# Binding an acidic, partly oily site on PqqA binding protein

The target, PqqA binding protein from Hyphomicrobiales, offers a site where hydrophobic side chains lie among negatively charged ones. Covering oily surface releases water favorably, but covering a carboxylate is costly unless something replaces its water. How can an 85-residue minibinder manage both?

Target sequence: MSGEAPPLSPAVVPRLPRGVRFSRDEARGRFVLLAPERILEPDEIAVEILRRIDGEATLGEIVDQLARDFAAPREEVAADVEEFLRGLNEKGMIEL

Starting binder: SVDVSNIKFDPSEDPLRVLNKLVEELIKAGELSEEELDRAINEFLERVVDERAKERGIKEYPNLMFYMFKSIVRKLYEKRLKELQ

Co-folded model of the target and the binder:
């Protein structure tokens, strides 16, 4: 058990593992994260991060996009994105 | 100047409706300096994010939530100003 994880490389390319899907529920105008044994409803922030995970963009690029699109300090965006990705990775819902 | 402390909202309601309440108050205030505008927006959104976190049993929302809402407010405000011209 690690009490402290190393920083994620900005070159990492996040991707959804097989069996995990990010999908829009058109009837409700909401997004869901579908996994083999559960359905998660991401909050507004999670949606914006997940929308930019396409299996090609690096962590650094995702952070850049979010910081630009929301006029947010890059360092704060990076911290939030990294914490989000670690949480999903611990649940087996993202590959880093 | 503008006082946003009295704007009431339900932390469970659609965020867009809450943000529009702020925009309407900013428009009613008339001409605001950039400093006055930024201060009013920050003060209100800090309360919004805090109340939404409390409603959902979360200790703290990510900082990005605040900036996302701020970006939306600024766009709505600019759109509303153009409509008045």
């Amino acid at each position: 058990m690690s009490g402290e994880a190393p920083p994620l490389s900005p070159a990492v390319v996040p991707r959804l593992p097989r069996g995990v899907r990010f999908s829009r529920d058109e009837a409700r105008g909401r997004f869901v994260l579908l996994a083999p044994e559960r359905i998660l409803e991401p909050d507004e922030i999670a949606v914006e991060i997940l929308r930019r995970i396409d299996g090609e963009a690096t962590l650094g690029e995702i952070v850049d996009q979010l910081a630009r699109d929301f006029a947010a300090p890059r360092e704060e965006v990076a911290a939030d994105v990294e914490e989000f990705l670690r949480g999903l990775n611990e649940k087996g819902m993202i590959e880093l | 100047s503008v006082d946003v402390s009295n704007i009431k909202f339900d932390p469970s309601e659609d965020p867009l409706r809450v943000l529009n309440k702020l925009v309407e108050e900013l428009i009613k205030a008339g001409e605001l300096s950039e400093e006055e505008l930024d201060r009013a927006i920050n003060e209100f959104l800090e309360r919004v994010v805090d109340e939404r976190a409390k409603e959902r049993g979360i200790k703290e929302y990510p900082n990005l939530m605040f900036y996302m809402f701020k970006s939306i407010v600024r766009k709505l405000y600019e759109k509303r100003l153009k409509e008045l011209q």

All structures and effects here are unverified predictions from a structural model, not measurements. Each design is compared with the parent, the best design so far. Substitutions are always in the binder.

## Around the binder's third helix

The first design changes arginine 52 to asparagine and methionine 65 to isoleucine. Arg52 forms a salt bridge with the target's Glu44, and Met65 rests on its Ile45. Does the variant gain or lose predicted affinity?

It loses affinity, and the model cannot place it reliably. Either the missing charge or isoleucine's branching near the backbone could be responsible.

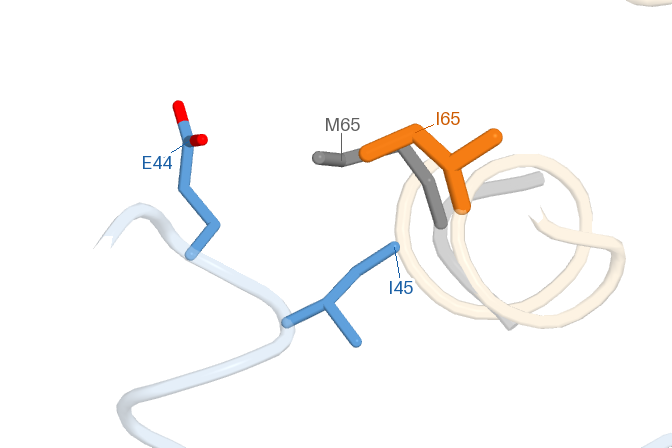
Methionine 65 to isoleucine near target Glu44 and Ile45, with the old side chain gray, the new one orange and target residues blue. Throughout, dashed lines are the polar contacts of just the one model drawn; a bond that most other predictions lack is treated as absent in the text.

Binder Tyr67 lies against the target's Ala72 and Pro73. Is tyrosine 67 to glutamine expected to enhance or reduce affinity?

It is expected to reduce it, and no dependable pose emerges. A flexible amide probably covers this small nonpolar patch less well than a flat ring.

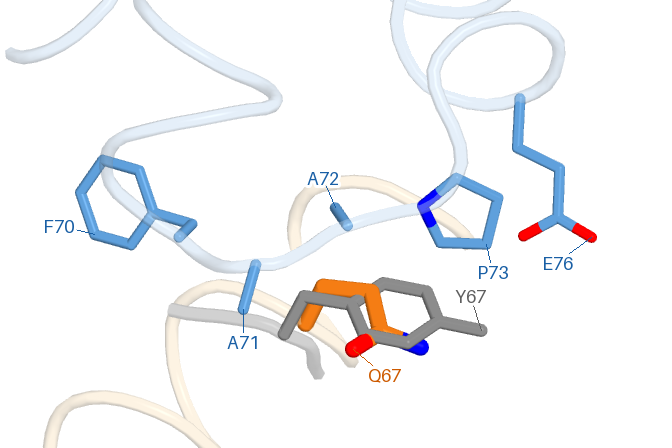
Tyrosine 67 to glutamine, with target Phe70, Ala72, Pro73 and Glu76.

Binder Arg52 pairs with target Glu44, while Leu64 touches target Ile45 and hydrogen-bonds through its backbone to target Asp80. Do arginine 52 to glutamate and leucine 64 to valine reduce predicted binding?

Yes, sharply, leaving the pose uncertain. Glutamate may repel Glu44, and the shorter valine may fall short of Ile45.

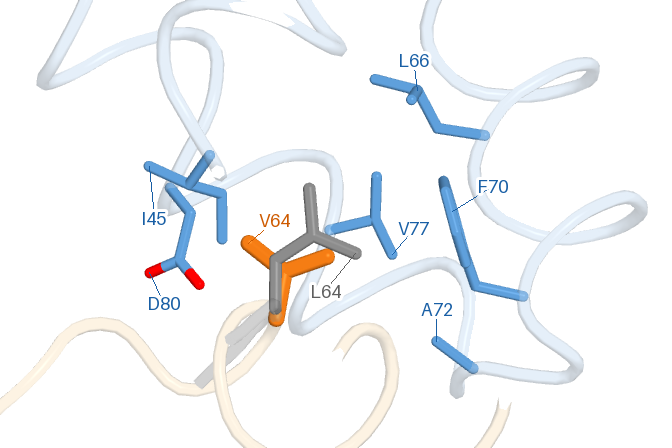
Leucine 64 to valine, with target Ile45, Phe70, Val77 and Asp80.

Binder Tyr67 covers target Ala72 and Pro73, and Met68 meets target Glu44 and Phe70. Do tyrosine 67 to methionine and methionine 68 to leucine raise, lower or preserve modelled binding?

They lower it greatly, with no trustworthy pose. Both replacements are hydrophobic, so shape probably matters as well as oiliness.

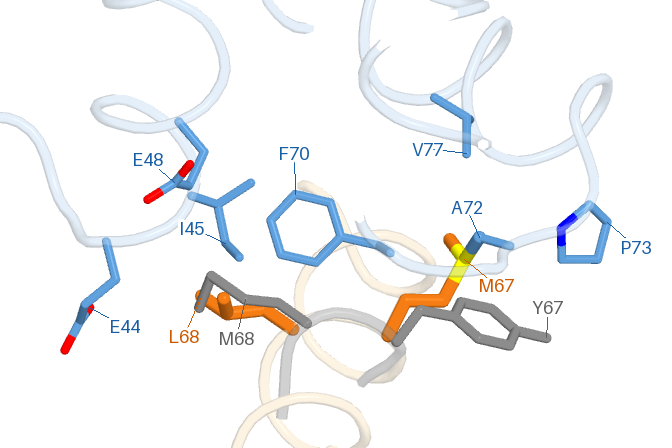
Tyrosine 67 to methionine and methionine 68 to leucine, with target Glu44, Phe70, Ala72 and Pro73.

Binder Asn63 sits against target Glu76, its backbone bonded to target Asp80. At a best estimate, does asparagine 63 to lysine strengthen, weaken or preserve binding?

It strengthens predicted binding, and this design becomes the parent. Lys63 keeps the same contacts. No salt bridge appears, so the likely benefit is a general attraction between its positive charge and the nearby acids.

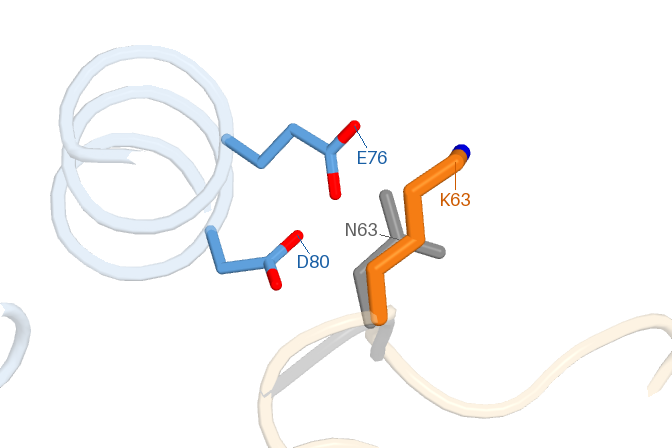
Asparagine 63 to lysine, with target Glu76 and Asp80.

In this parent, Tyr67 covers target Ala72 and Pro73 and hydrogen-bonds to target Glu76, while Ser71 touches target Phe70. With tyrosine 67 to methionine and serine 71 to arginine, is the binder predicted to be less sticky?

Yes, less sticky, and it docks differently. Met67 now meets target Glu44 and Ile45, while Arg71 lies on Ile45 and forms salt bridges with target Asp43 and Asp80. These apparently cannot repay the loss of the original fit.

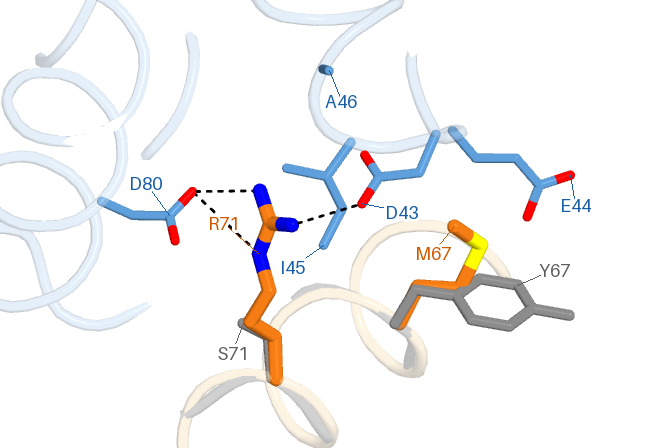
Tyrosine 67 to methionine and serine 71 to arginine, with the old binder laid onto the new pose beside target Asp43, Glu44, Ile45 and Asp80.

Binder Lys63 contacts target Glu76 and Asp80, and Met65 contacts target Ile45. Do lysine 63 to glutamate and methionine 65 to leucine bring a gain or a loss in computed affinity?

They bring a loss. The contacts survive, but Glu63 puts negative charge close to Glu76. Repulsion would fit lysine's earlier advantage, though Leu65 may contribute.

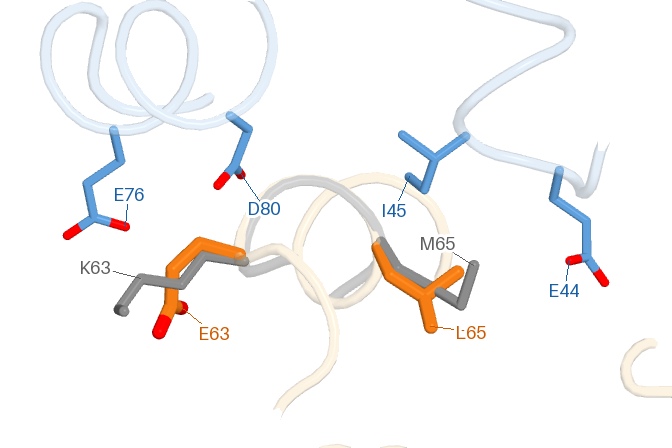
Lysine 63 to glutamate and methionine 65 to leucine, with target Ile45, Glu76 and Asp80.

Binder Tyr61, in the loop before the third helix, grazes target Asp43, and Lys63 adjoins target Glu76 and Asp80. Are tyrosine 61 to histidine and lysine 63 to tryptophan expected to enhance or reduce affinity?

They are expected to reduce it severely, and the model finds no convincing placement. Trading charge for bulk beside the acids may hurt, as may shrinking the loop's ring.

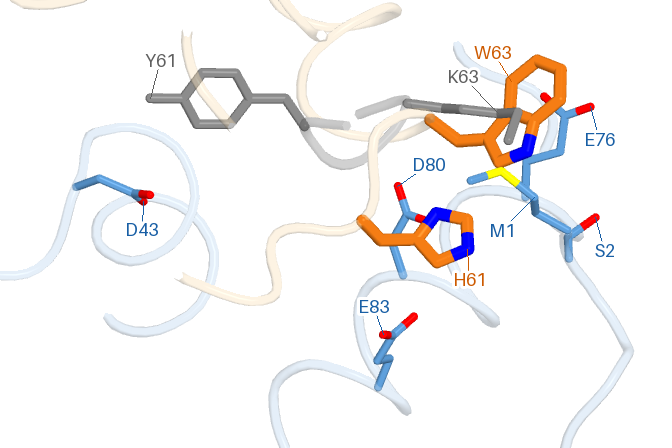
Tyrosine 61 to histidine and lysine 63 to tryptophan, with target Asp43, Glu76 and Asp80.

## The target's Glu44 and Ile45

The next design changes leucine 19 to arginine, arginine 52 to methionine and valine 73 to alanine. Of the old residues, only Arg52 holds the target steadily, at Glu44. Does this reduce predicted binding?

No, it increases it, and all three substitutions enter the parent. Arg19 takes over the Glu44 salt bridge from the first helix, while Met52 and Ala73 make no lasting contact. Binder Ile72 gains target Phe70, and binder Pro15 leaves Glu44. Arg52 seems dispensable when another arginine does its job.

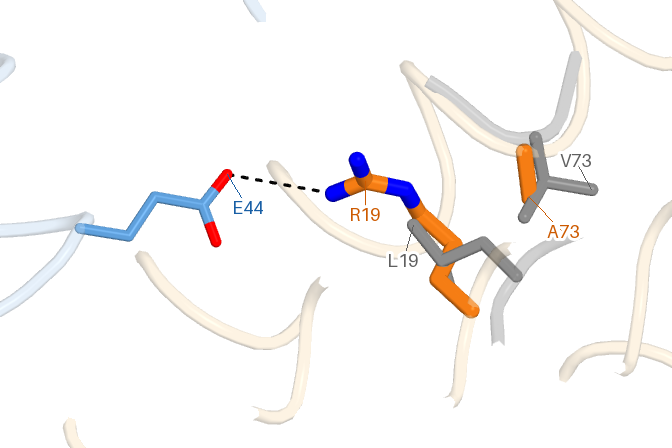
Leucine 19 to arginine and valine 73 to alanine, with target Glu44.

Binder Leu45 has no regular contact with the target, whereas Met65 touches target Ile45. Do leucine 45 to alanine and methionine 65 to alanine raise, lower or preserve modelled binding?

They raise it, and both are carried forward. Ala65 still reaches Ile45, binder Ala45 stays off the interface, and Pro15 returns to target Glu44. Smaller side chains may let the helices settle better, though neither substitution is tested alone.

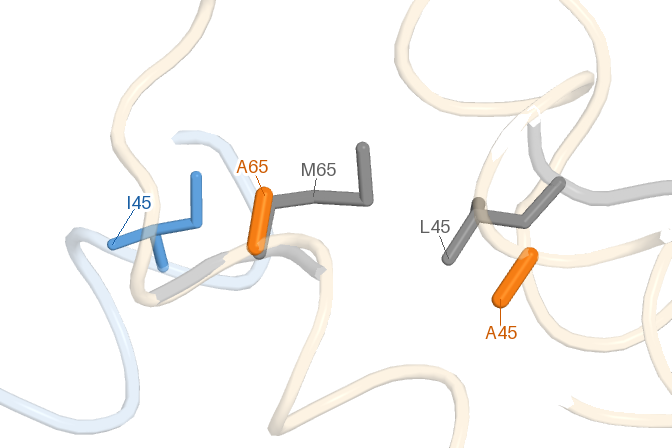
Leucine 45 to alanine and methionine 65 to alanine, with target Ile45.

Binder Leu64 nestles against target Ile45 and Asp80, with its backbone bonded to the latter. Would you estimate that leucine 64 to arginine strengthens, weakens or preserves binding?

It weakens predicted binding drastically, and no reliable pose remains. Despite the neighboring acid, this spot is probably too enclosed and oily for a long, charged side chain.

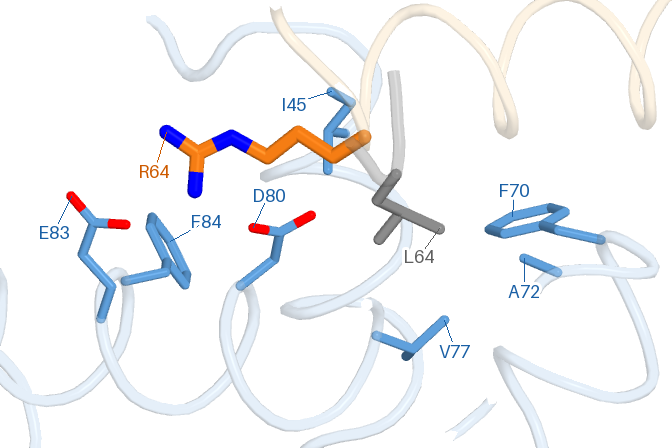
Leucine 64 to arginine, with target Ile45, Phe70, Asp80 and Phe84.

Binder Arg19 pairs with target Glu44, Tyr61 leans on target Ile45, and Met68 spans target Glu44, Ile45, Glu48 and Phe70. With arginine 19 to tyrosine, tyrosine 61 to lysine and methionine 68 to tyrosine, is the binder predicted to be less sticky?

Yes, far less. Tyr68 keeps methionine's partners, but Tyr19 and Lys61 lose their hold, as do binder Pro15 and Ile72. Binder Arg56 picks up Glu44 and Leu64 reaches Phe70, yet binder Glu60 nears the like-charged target Glu83. The interface seems to shift unfavorably, with no single cause identifiable.

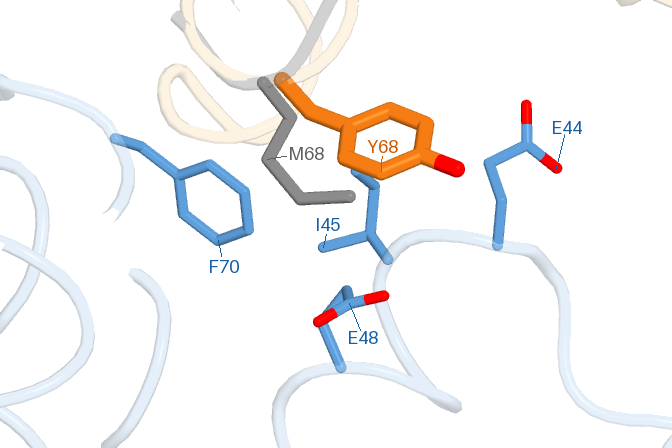
Methionine 68 to tyrosine, with target Glu44, Ile45, Glu48 and Phe70.

Binder Pro15 touches target Glu44, and Arg56 has no steady partner. With proline 15 to histidine and arginine 56 to tyrosine, is affinity predicted to rise or fall?

It falls, although His15 hydrogen-bonds to Glu44 and Tyr56 stays clear of the target. The contacts do not explain this. Losing proline's rigidity or a positive charge near an acidic surface might.

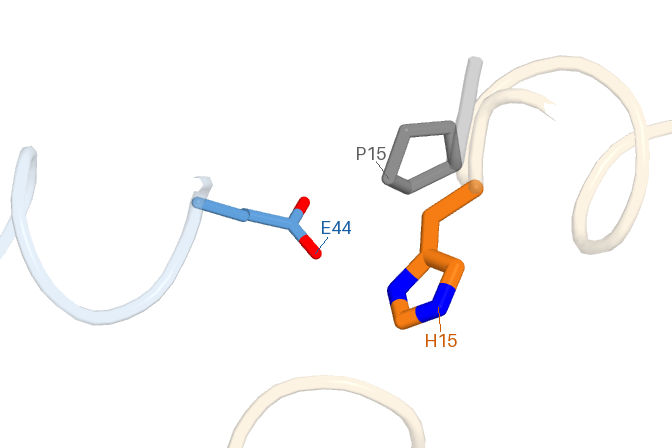
Proline 15 to histidine, with target Glu44.

## The target's Glu76 and Asp80, and the wider site

Binder Lys63 meets target Glu76 and Asp80, while Met68 stretches across target Glu44, Ile45, Glu48 and Phe70. Are lysine 63 to phenylalanine and methionine 68 to phenylalanine expected to enhance or reduce affinity?

They are expected to reduce it greatly, and the docking becomes uncertain. One ring removes a helpful charge, and the other may fit less well than flexible methionine.

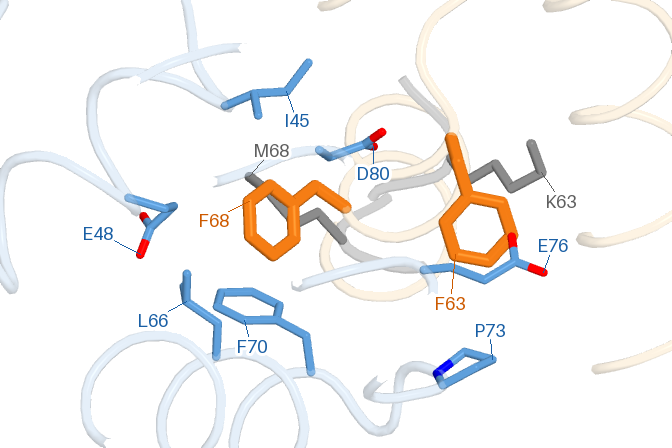
Lysine 63 to phenylalanine and methionine 68 to phenylalanine, with target Ile45, Phe70, Glu76 and Asp80.

Binder Arg19 bridges to target Glu44, and Lys63 contacts target Glu76 and Asp80. Do arginine 19 to phenylalanine and lysine 63 to asparagine reduce computed binding?

Yes, they reduce it. Asn63 keeps lysine's contacts, but Phe19 finds no partner. Binder Arg56 takes up Glu44 and Leu64 reaches target Ile49, while binder Pro62 and Ile72 leave target Ile45 and Phe70, respectively. Removing two positive charges probably lessens attraction to the site.

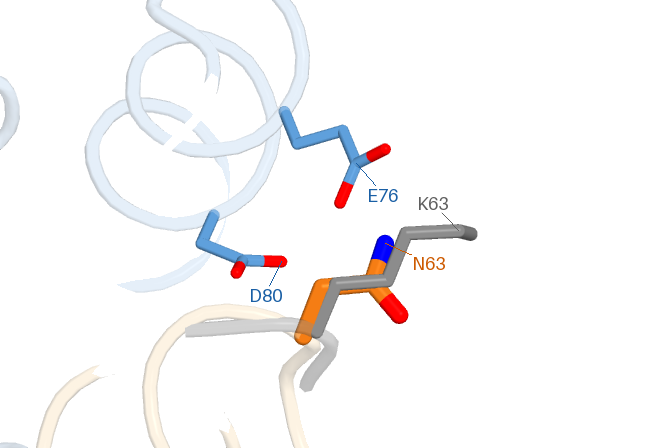
Lysine 63 to asparagine, with target Glu76 and Asp80.

Binder Leu16 has no stable contact with the target, and Pro62 rests on target Ile45 and Asp80. Do leucine 16 to glutamate and proline 62 to tyrosine raise, lower or preserve predicted binding?

They raise it, giving a new parent. Tyr62 gives up Ile45 but spreads across target Asp80, Glu83 and Phe84. That wider coverage is the likelier cause, since Glu16 makes no steady contact, but the two are not tested apart.

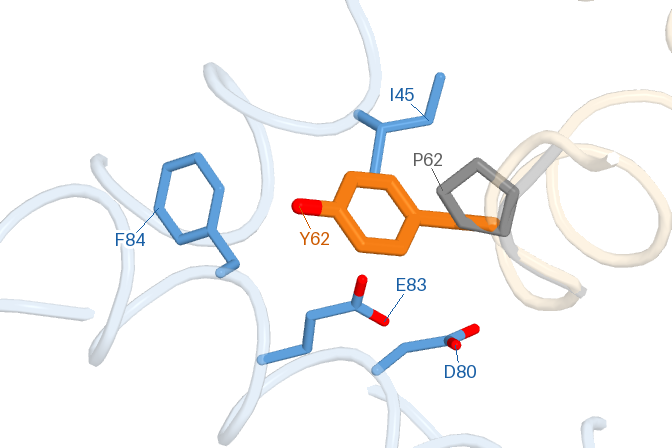
Proline 62 to tyrosine, with target Ile45, Asp80, Glu83 and Phe84.

Binder Arg19 pairs with target Glu44, and Lys75 only brushes target Asp69. At a best estimate, do arginine 19 to alanine and lysine 75 to leucine strengthen, weaken or preserve binding?

They weaken predicted binding substantially. Neither new residue holds the target. Binder Arg56 abandons a salt bridge with target Asp43 for Glu44, which binder Asp14 also approaches with a like charge. Tyr61 settles on Asp43, and Tyr62 slips off target Asp80 and Glu83. Arg56 seems unable to replace Arg19 without cost.

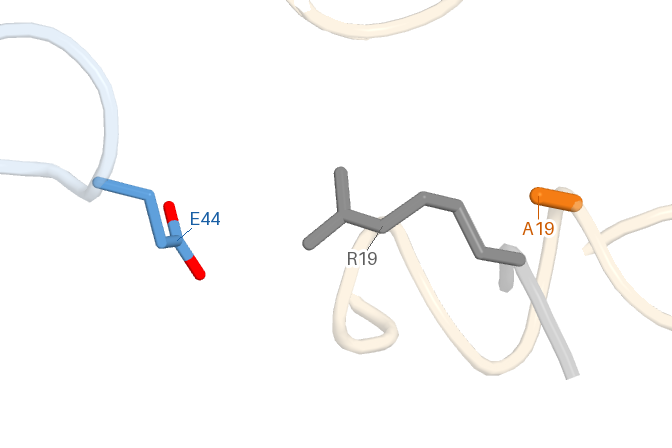
Arginine 19 to alanine, with target Glu44.

Binder Pro15 touches target Glu44, Lys28 has no steady partner, and Lys63 meets target Glu76 and Asp80. With proline 15 to threonine, lysine 28 to glutamate and lysine 63 to tryptophan, is the binder predicted to be less sticky?

Yes, less sticky. Thr15 and Trp63 keep the old contacts, and Glu28 stays away. Binder Glu60 now touches target Glu83, and Tyr61 touches target Asp43 and Asp80, but Tyr62 loses Asp80 and Glu83 and Arg56 loses Asp43. A more negative binder and a displaced loop could both contribute.

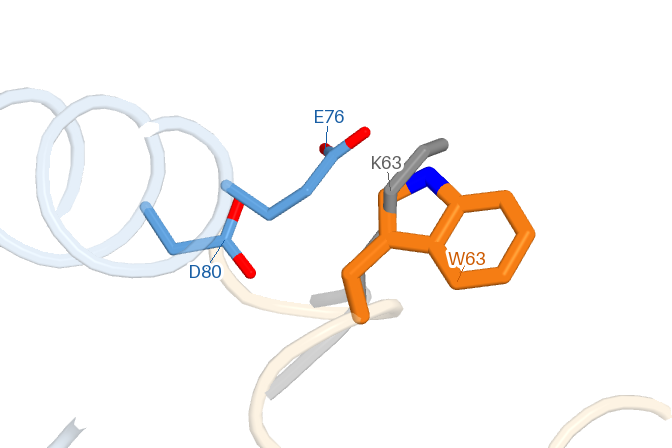
Lysine 63 to tryptophan, with target Glu76 and Asp80.

## What the target wants

The best design is the parent that introduces Glu16 and Tyr62, and it also carries Arg19, Ala45, Met52, Lys63, Ala65 and Ala73. It is predicted to bind far better than the start, with a confidently modelled interface.

Final binder: SVDVSNIKFDPSEDPERVRNKLVEELIKAGELSEEELDRAINEFAERVVDEMAKERGIKEYYKLAFYMFKSIARKLYEKRLKELQ

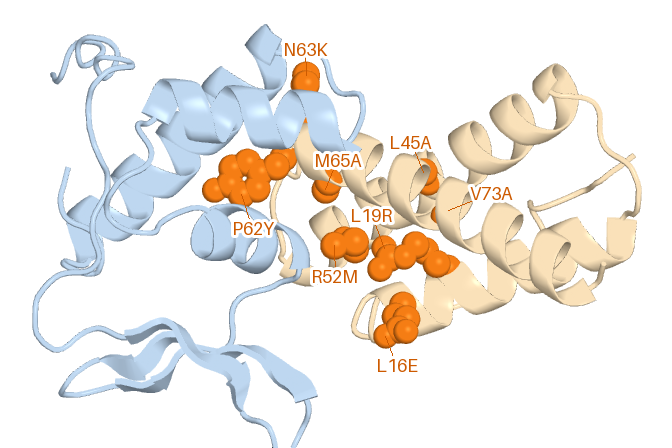
The whole final complex, with the target pale blue, the binder pale orange and side chains that differ from the start as orange spheres.

The predictions favor a closely fitted hydrophobic center. Binder Leu64 covers target Ile45 and Ile49, and a small Ala65 suffices beside Ile45. Flexible Met68 spans Ile45 and Phe70, with binder Ser71 and Ile72 also against Phe70. Tyrosines suit the margins: binder Tyr67 covers target Ala72 and Pro73 and hydrogen-bonds to Glu76, Tyr61 covers Ile45 and hydrogen-bonds to Asp43, and Tyr62 reaches Phe84.

Around that center, the predictions favor positive charge: binder Arg19 for target Glu44, Arg56 for Asp43, and Lys63 near Glu76. The binder's backbone at 63 and 64 hydrogen-bonds to target Asp80.

They most clearly disfavor arginine at binder position 64 and glutamine at 67. With less certainty, because the substitutions come in groups, they also disfavor acids or aromatic rings at 63, replacing Met68 or Pro15, and giving up Arg19. An added salt bridge or hydrogen bond is not enough by itself, and charge seems to help most where it leaves the central packing intact.